User: The target is lytic murein transglycosylase from Enterobacterales.

Target sequence: MEHESSWQPGITNPIGAQGLGQFMPATTAWIGDLIPALADKAPLNPSWSLRAVVTFDHWLWQRVSAVNRCEQMAMTLSAYNGGLGWVQRDRRLAQQQGLDSERWFGNIERVNAGRGQVAWHENRHYSRRILTVLAPRYLTWGGASCVA

Starting binder: MVEEIRKGFKGALEALKEHKYKDKEERERVREDIKLLLDIMPIDDFVDDFVDTEMPKESEEEKEKEKKKVKKAYKEERKEFLEEVKKEEKK

Folding the sequences together gives this model.
């Protein structure tokens, strides 16, 4: 499987994001502890992973704050890929640097509150590529593009 | 594997129906997120690795047949899931 794997968070992670949802073991544990319906913690099982993606994405959405839904979507995707904690730490740094902490693009996106350089770059590539390359393909589904 | 995929999409749809939103626009945006996340799932790599690991003694022809079957089922179930989500947008 060649080209499709270049989109996956686990491609560059030697300790292994797992399953269809590409959850790190620590993320799986955290999801299972927080969400009773996912307590069985089975990231290699497609049934669990598909349920987890839907529930975890919604959970993250409810916990990020943004000026509009498009910026919120970007933050949610970044949190899904790299962790909610890093989004919140980057938000605080952006605010300290005088950037707009309610906006992702051109603001929170630009700072790194302590993540390894490779992991930070991969996280920013993940979020931007999804929203600029993949999201336009789904405009006819009833969604709206975040990219102008 | 096919049965688990079907169960997964059914469970995902039920979870999605239970989620609460401020308004219709927010619901559509979050569901767009989910659609994008589903599109980037590494289904081909996952199925290949799973079949190769779980069917080590079967012939390459048998393994390839199973891989095609599972990938086809995934694509069909995902399409049906997305159609159901679209129907739910109307209430």

Expert: Every structure and outcome here is a computed prediction, unconfirmed by experiment.

User: The first variant pairs A12S with I40W. The binder's A12, in helix 1, rests on target V54, and its I40, in helix 2, on target Y126 and I130. What is the effect on binding?

Expert: Strongly negative, by prediction, so the starting design remains the parent. The variant has no reliable pose from which to read contacts. Tryptophan may be too bulky or serine too polar, but the two effects can't be separated.

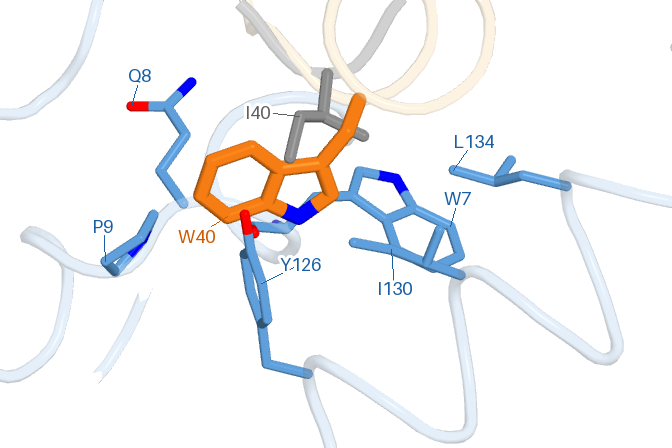
I40W overlaid on the parent's pose, with the old side chain gray, the new one orange and target residues, including Y126, I130 and L134, blue. Here and below, any dashes link polar atoms that lie close in one sampled model; the text goes by what most predictions agree on, which may be fewer bonds.

User: The binder's H19, in the loop after helix 1, touches target V54 and H58. Can the H19L variant out-bind the parent?

Expert: Yes, it is predicted to, and it becomes the parent. The new leucine touches only target H58, while the binder's A12 picks up target L50 and its F46 picks up target L44. Other contacts lapse, so the cause is uncertain, but a nonpolar side chain may sit more comfortably against that histidine ring.

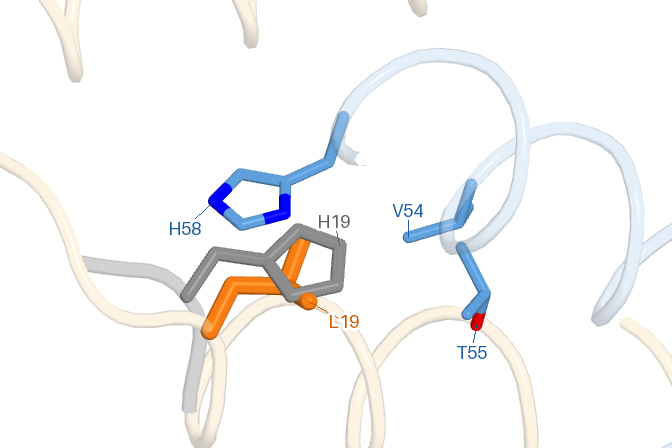
H19L beside target V54, T55 and H58.

User: Now D33L with D39L, both in helix 2. The binder's D33 lies against target D57, M73 and L77. Its D39 has a salt bridge to target R137 and a hydrogen bond to target Y138. Which ranks higher, variant or parent?

Expert: The variant is predicted to bind more strongly, and both mutations carry forward. L33 nestles among target D57, W61, M73, T76 and L77, and L39 lies on target Y138 and W141. Removing a negative charge beside target D57 probably helps, and the extra hydrophobic packing may repay the lost polar bonds, though neither mutation is tested alone.

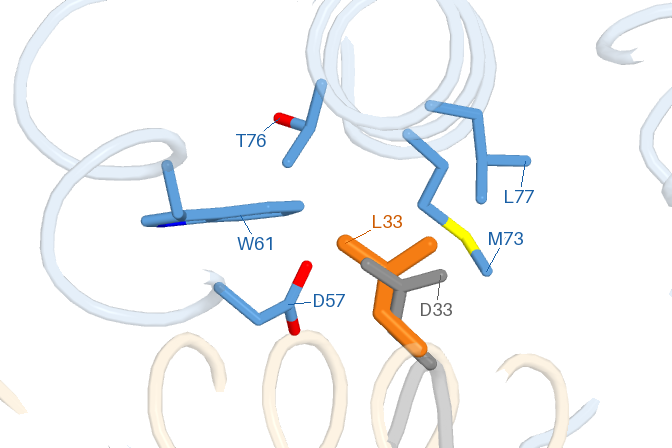
D33L among target D57, W61, M73, T76 and L77.

User: The binder's K7, in helix 1, only grazes target S47. Is binding better after K7E, or not?

Expert: Not better; the prediction is about unchanged, and the parent stays. Glutamate grazes the same serine, and a few contacts elsewhere fade. Charge seems to matter little at this peripheral position.

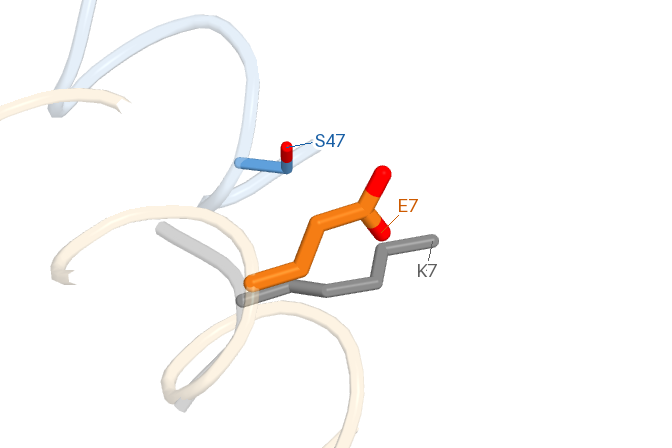
K7E near target S47.

User: The binder's L16, in helix 1, brushes target V54, and its I34, in helix 2, sits on target V54 and D57. What do L16I and I34V together do to binding?

Expert: The computed effect is neutral, so neither is kept. I16 and the binder's A15 now rest on target V54, while the shorter V34 keeps that contact but loses target D57. These conservative swaps may simply redistribute the hydrophobic cover.

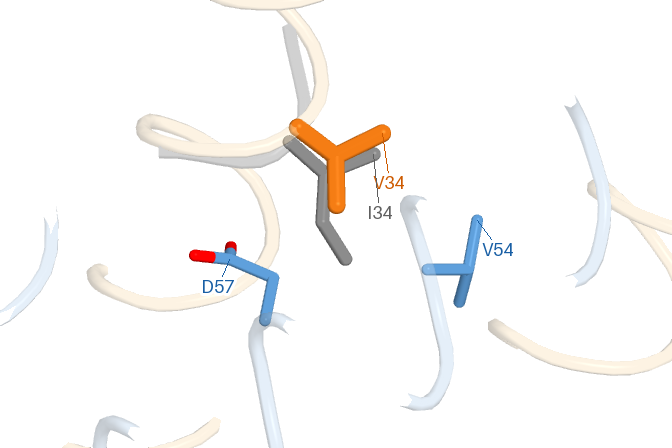
I34V beside target V54 and D57.

User: The binder's first residue, M1, leans on target P46, and its I40 still covers target Y126 and I130. Can a variant with M1A and I40R beat the parent?

Expert: No, it falls short in the prediction. A1 has no lasting target contact. R40 keeps the old partners and adds target L134, but brings a positive charge close to target R129. Repulsion there, the lost methionine contact, or both could be responsible.

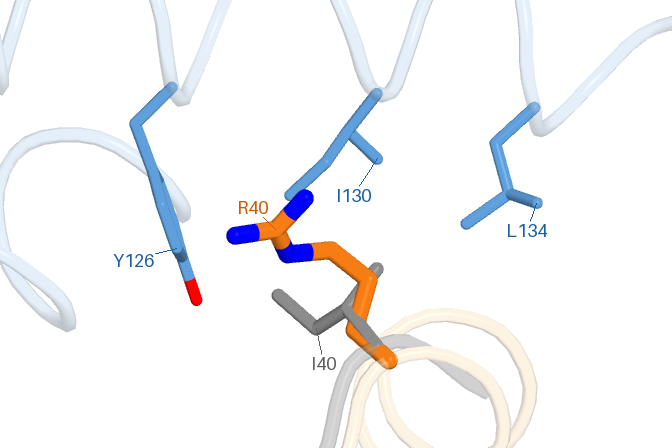
I40R with target Y126, I130 and L134.

User: In the current parent, the binder's A12 lightly touches target L50, R51 and V54. How does A12Y rank against it?

Expert: The parent is predicted to bind more strongly. Tyrosine does press on target L50 and V54, but the binder's L33 loses target D57 and its I43 loses target L20, as other contacts appear. A rigid ring may need more room than this spot offers, shifting the binder's seat.

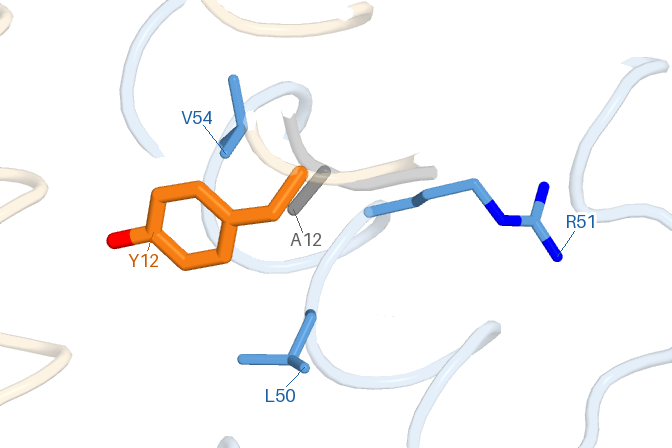
A12Y against target L50, R51 and V54.

User: Next are I5L, G8T and V30L. In helix 1, the binder's I5 rests on target P46, and its G8 skims target P46, S47, L50 and R51. In helix 2, its V30 meets target H58 and W61. Does binding improve?

Expert: No, it is predicted to be far worse. T8 presses on target P46, S47 and L50, and L30 adds target D57. However, L5 loses its hold, and the binder's E4 loses both target P46 and its hydrogen bond to target N45. Threonine may wedge helix 1 away, though any of the three could contribute.

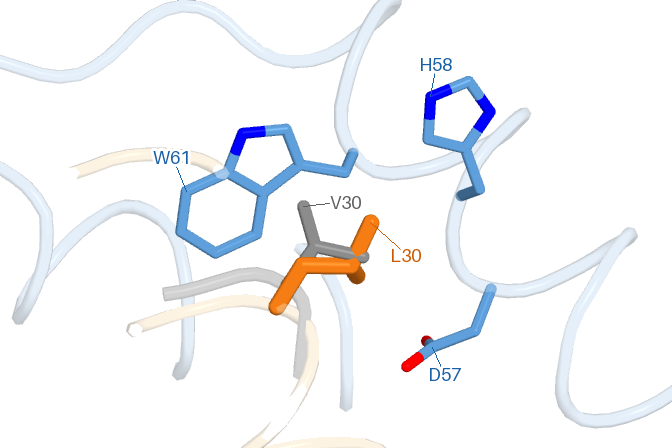
V30L beside target D57, H58 and W61.

User: The binder's G11, in helix 1, is just within reach of target R51. Its L19 lies on target H58, and its E26, in helix 2, touches and hydrogen-bonds to target W61. What is the effect of G11E, L19V and E26N?

Expert: Negative, according to the prediction. E11 gains a salt bridge to target R51, while V19 and N26 keep their predecessors' partners, so the contacts don't explain the decline.

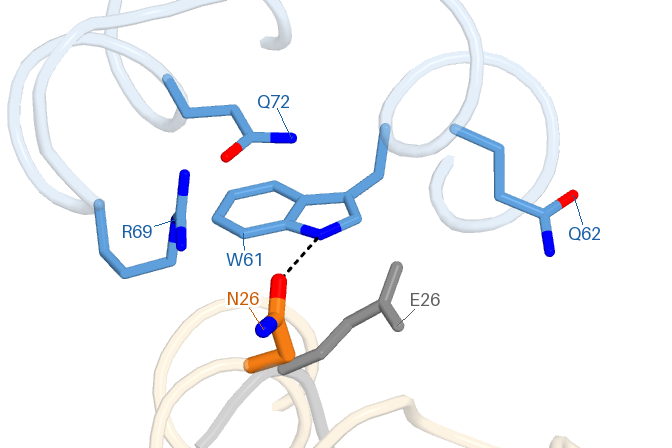
E26N near target W61, Q62, R69 and Q72.

User: In helix 2, the binder's E32 forms a salt bridge with target R69, and its K35 lies on target W141. Its T53, in helix 3, has no regular target contact. Can E32L, K35P and T53Q together outdo the parent?

Expert: No, weaker binding is expected. L32 trades the salt bridge for contact with target M73 and G143, P35 stays on target W141, and Q53 remains off the interface. Proline is a plausible culprit because it breaks helical hydrogen bonding, but it isn't tested alone.

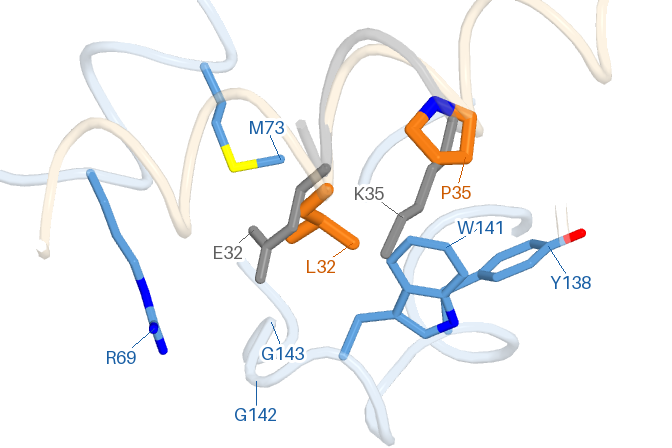
E32L and K35P with target R69, M73, Y138, W141 and G143.

User: Take A12M, R29W and K35Q. The binder's A12 grazes target L50, R51 and V54. Its R29, in helix 2, lies along target W61 and the like-charged R69, and its K35 touches target W141. Which binds more strongly, variant or parent?

Expert: Neither; they look equivalent in the prediction, so the parent stands. M12 meets target L50 and V54, W29 spreads over target W61, R69, C70, M73, W141 and C146, and Q35 only brushes target L139. Meanwhile the binder's L33 loses target W61 and T76, and its K20 loses a backbone hydrogen bond to target H58. Gains and losses may cancel.

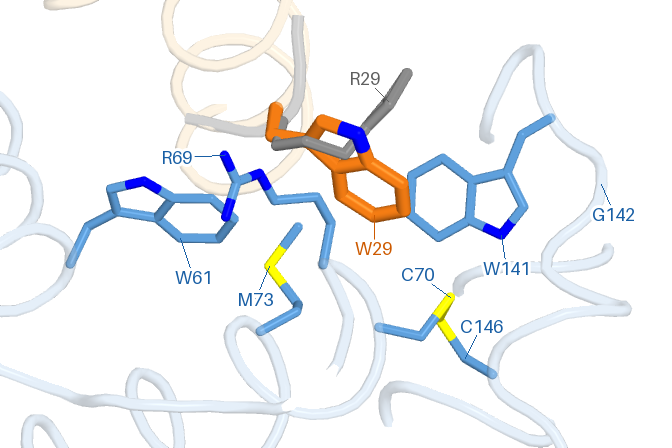
R29W among target W61, R69, C70, M73, W141 and C146.

User: Is binding better with A12F alone, replacing the binder's alanine at the edge of target L50, R51 and V54?

Expert: No, the modelled binding is much worse. Like tyrosine, phenylalanine reaches target L50 and V54, and the binder's I43 again loses target L20. Since flexible methionine is tolerated, at least alongside other mutations, the likely problem is a stiff aromatic ring.

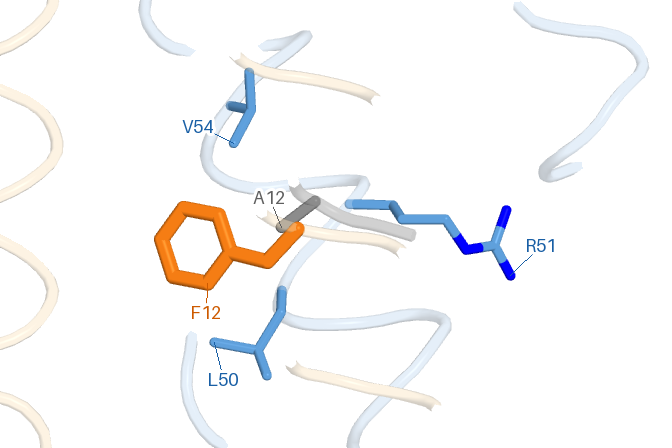
A12F against target L50, R51 and V54.

User: Consider A15I, E32K and T53S. The binder's A15, in helix 1, skims target V54 and T55, its E32 pairs with target R69, and its T53 has no steady partner on the target. What is the effect?

Expert: Positive, as predicted, and this variant becomes the parent. I15 rests on target R51 and V54. K32 hydrogen-bonds to the backbone of target A135 and Y138, while S53 stays out of contact. The binder's E26 takes over the salt bridge to target R69, and its R29 bonds to the backbone of target A144. Both the fuller packing and the rearranged polar bonds could help, so no single mutation earns the credit.

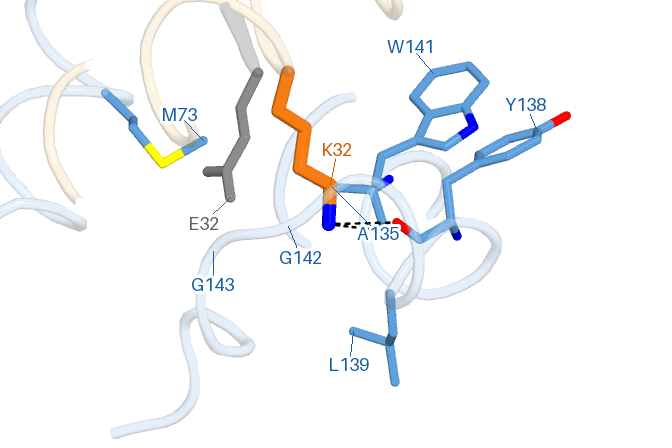
E32K near target A135, Y138, L139 and W141.

User: The binder's L37, in helix 2, reaches target V53, D57, L77 and Y80. Can L37V out-bind the new parent?

Expert: No, it is computed to be weaker. Valine keeps target V53 and Y80 but misses D57 and L77. The binder's E26 also loses its salt bridge, and its R29 and K32 lose their bonds to target A144 and A135. Leucine's length seems necessary to fill this pocket and steady the helix.

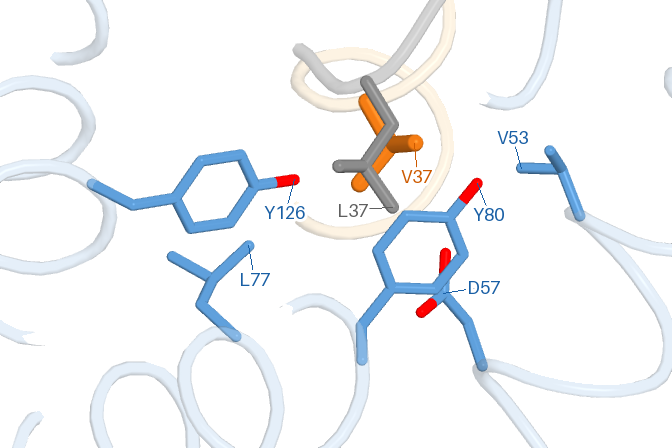
L37V among target V53, D57, L77 and Y80.

User: The binder's G8 skims target P46, S47, L50 and R51, and its A12 now rests on target L50. Its M41, in the loop after helix 2, contacts target L20, L50 and V53. How does a variant with G8Y, A12W and M41V rank?

Expert: The parent is predicted to be far stronger, and the variant finds no dependable pose. Two large rings may crowd helix 1, consistent with the earlier aromatics at binder position 12, and valine may lack methionine's reach.

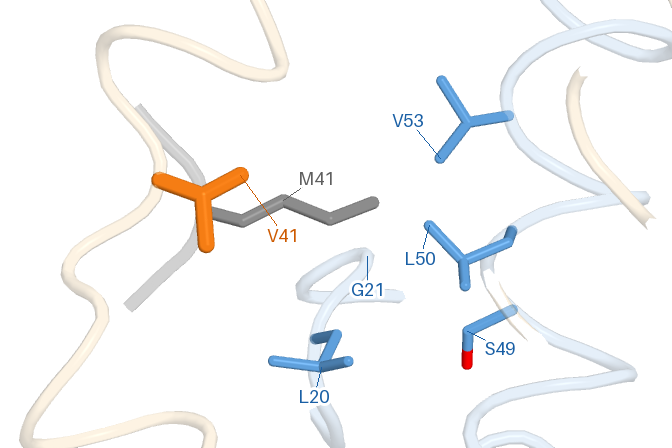
M41V overlaid on the parent's pose, near target L20, L50 and V53.

User: The binder's F46, in helix 3, spans target I11, G19, L20, L44 and P46, while its G8 lies close to target P46 and S47. Is binding better after G8F with F46L?

Expert: No, it is expected to be far worse, and the pose is too uncertain to describe. Added bulk at binder position 8 is again a suspect, although leucine may also leave part of the phenylalanine's broad patch uncovered.

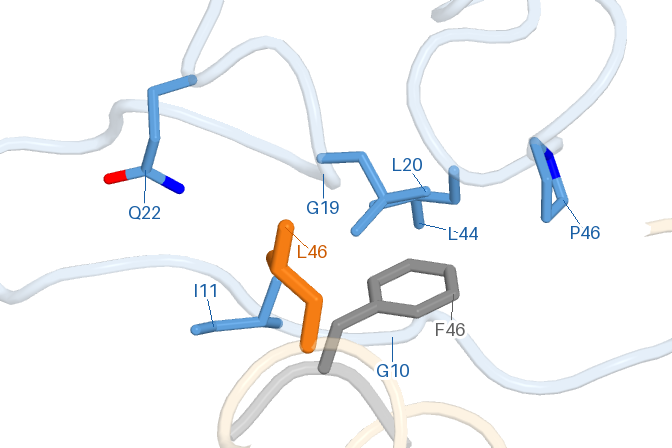
F46L overlaid on the parent's pose, near target I11, G19, L20, L44 and P46.

User: Along helix 1, the binder's I5 sits on target P46, its G8 skims that proline and its neighbors, and its G11 grazes target R51. What is the effect of I5Y, G8W and G11D?

Expert: Strongly negative in the prediction. W8 lands on target P46 and S47, D11 only brushes target S47 and R51, and Y5 loses contact. The binder's M1 and E4 come off target P46, and E4 loses its bond to target N45. As with threonine, a side chain at position 8 may pry the helix away, though that change is never isolated.

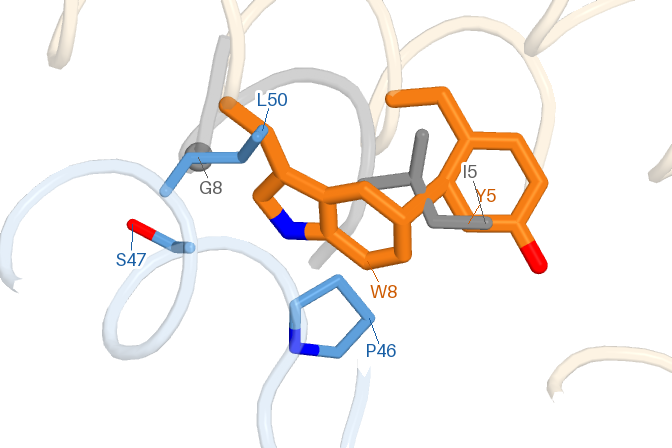
G8W and I5Y beside target P46, S47 and L50.

User: Which design is best overall, and what does this target want from a binder?

Expert: The best carries H19L, D33L, D39L, A15I, E32K and T53S. It is predicted to bind far better than the start, with a confidently modelled interface.

Final binder: MVEEIRKGFKGALEILKELKYKDKEERERVRKLIKLLLLIMPIDDFVDDFVDSEMPKESEEEKEKEKKKVKKAYKEERKEFLEEVKKEEKK

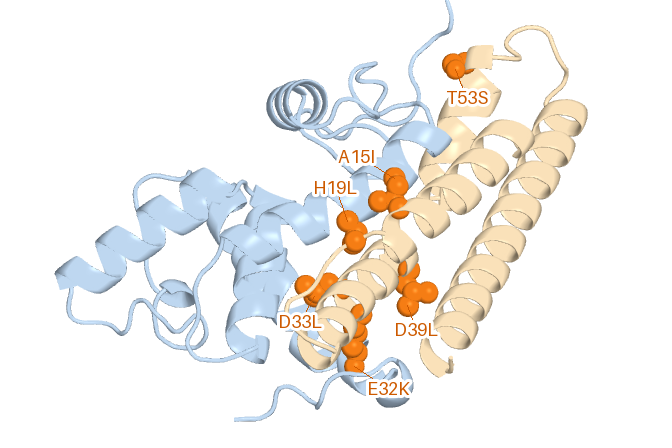
The final complex, with the target pale blue, the binder pale orange and side chains that differ from the start as orange spheres.

The predictions favor a hydrophobic face on binder helix 2, with L33 and L37 against the target surface around L77, L36 and I40 on target I130, and L39 on target Y138 and W141. The binder's M41 and F46 cover target L20, its I15 covers target V54, and its L19 meets target H58. Around this core, the favored design has the binder's E26 paired with target R69, and its R29 and K32 bonded to target backbone.

Helix 1 appears to need a close fit, with glycine at binder position 8, no aromatic ring at 12, and M1, E4 and I5 seated on target P46. The predictions most clearly disfavor rings at binder position 12 and shortening the binder's L37. On evidence from combined mutations, they also argue against an acid at 33, arginine or tryptophan at 40, and proline within helix 2.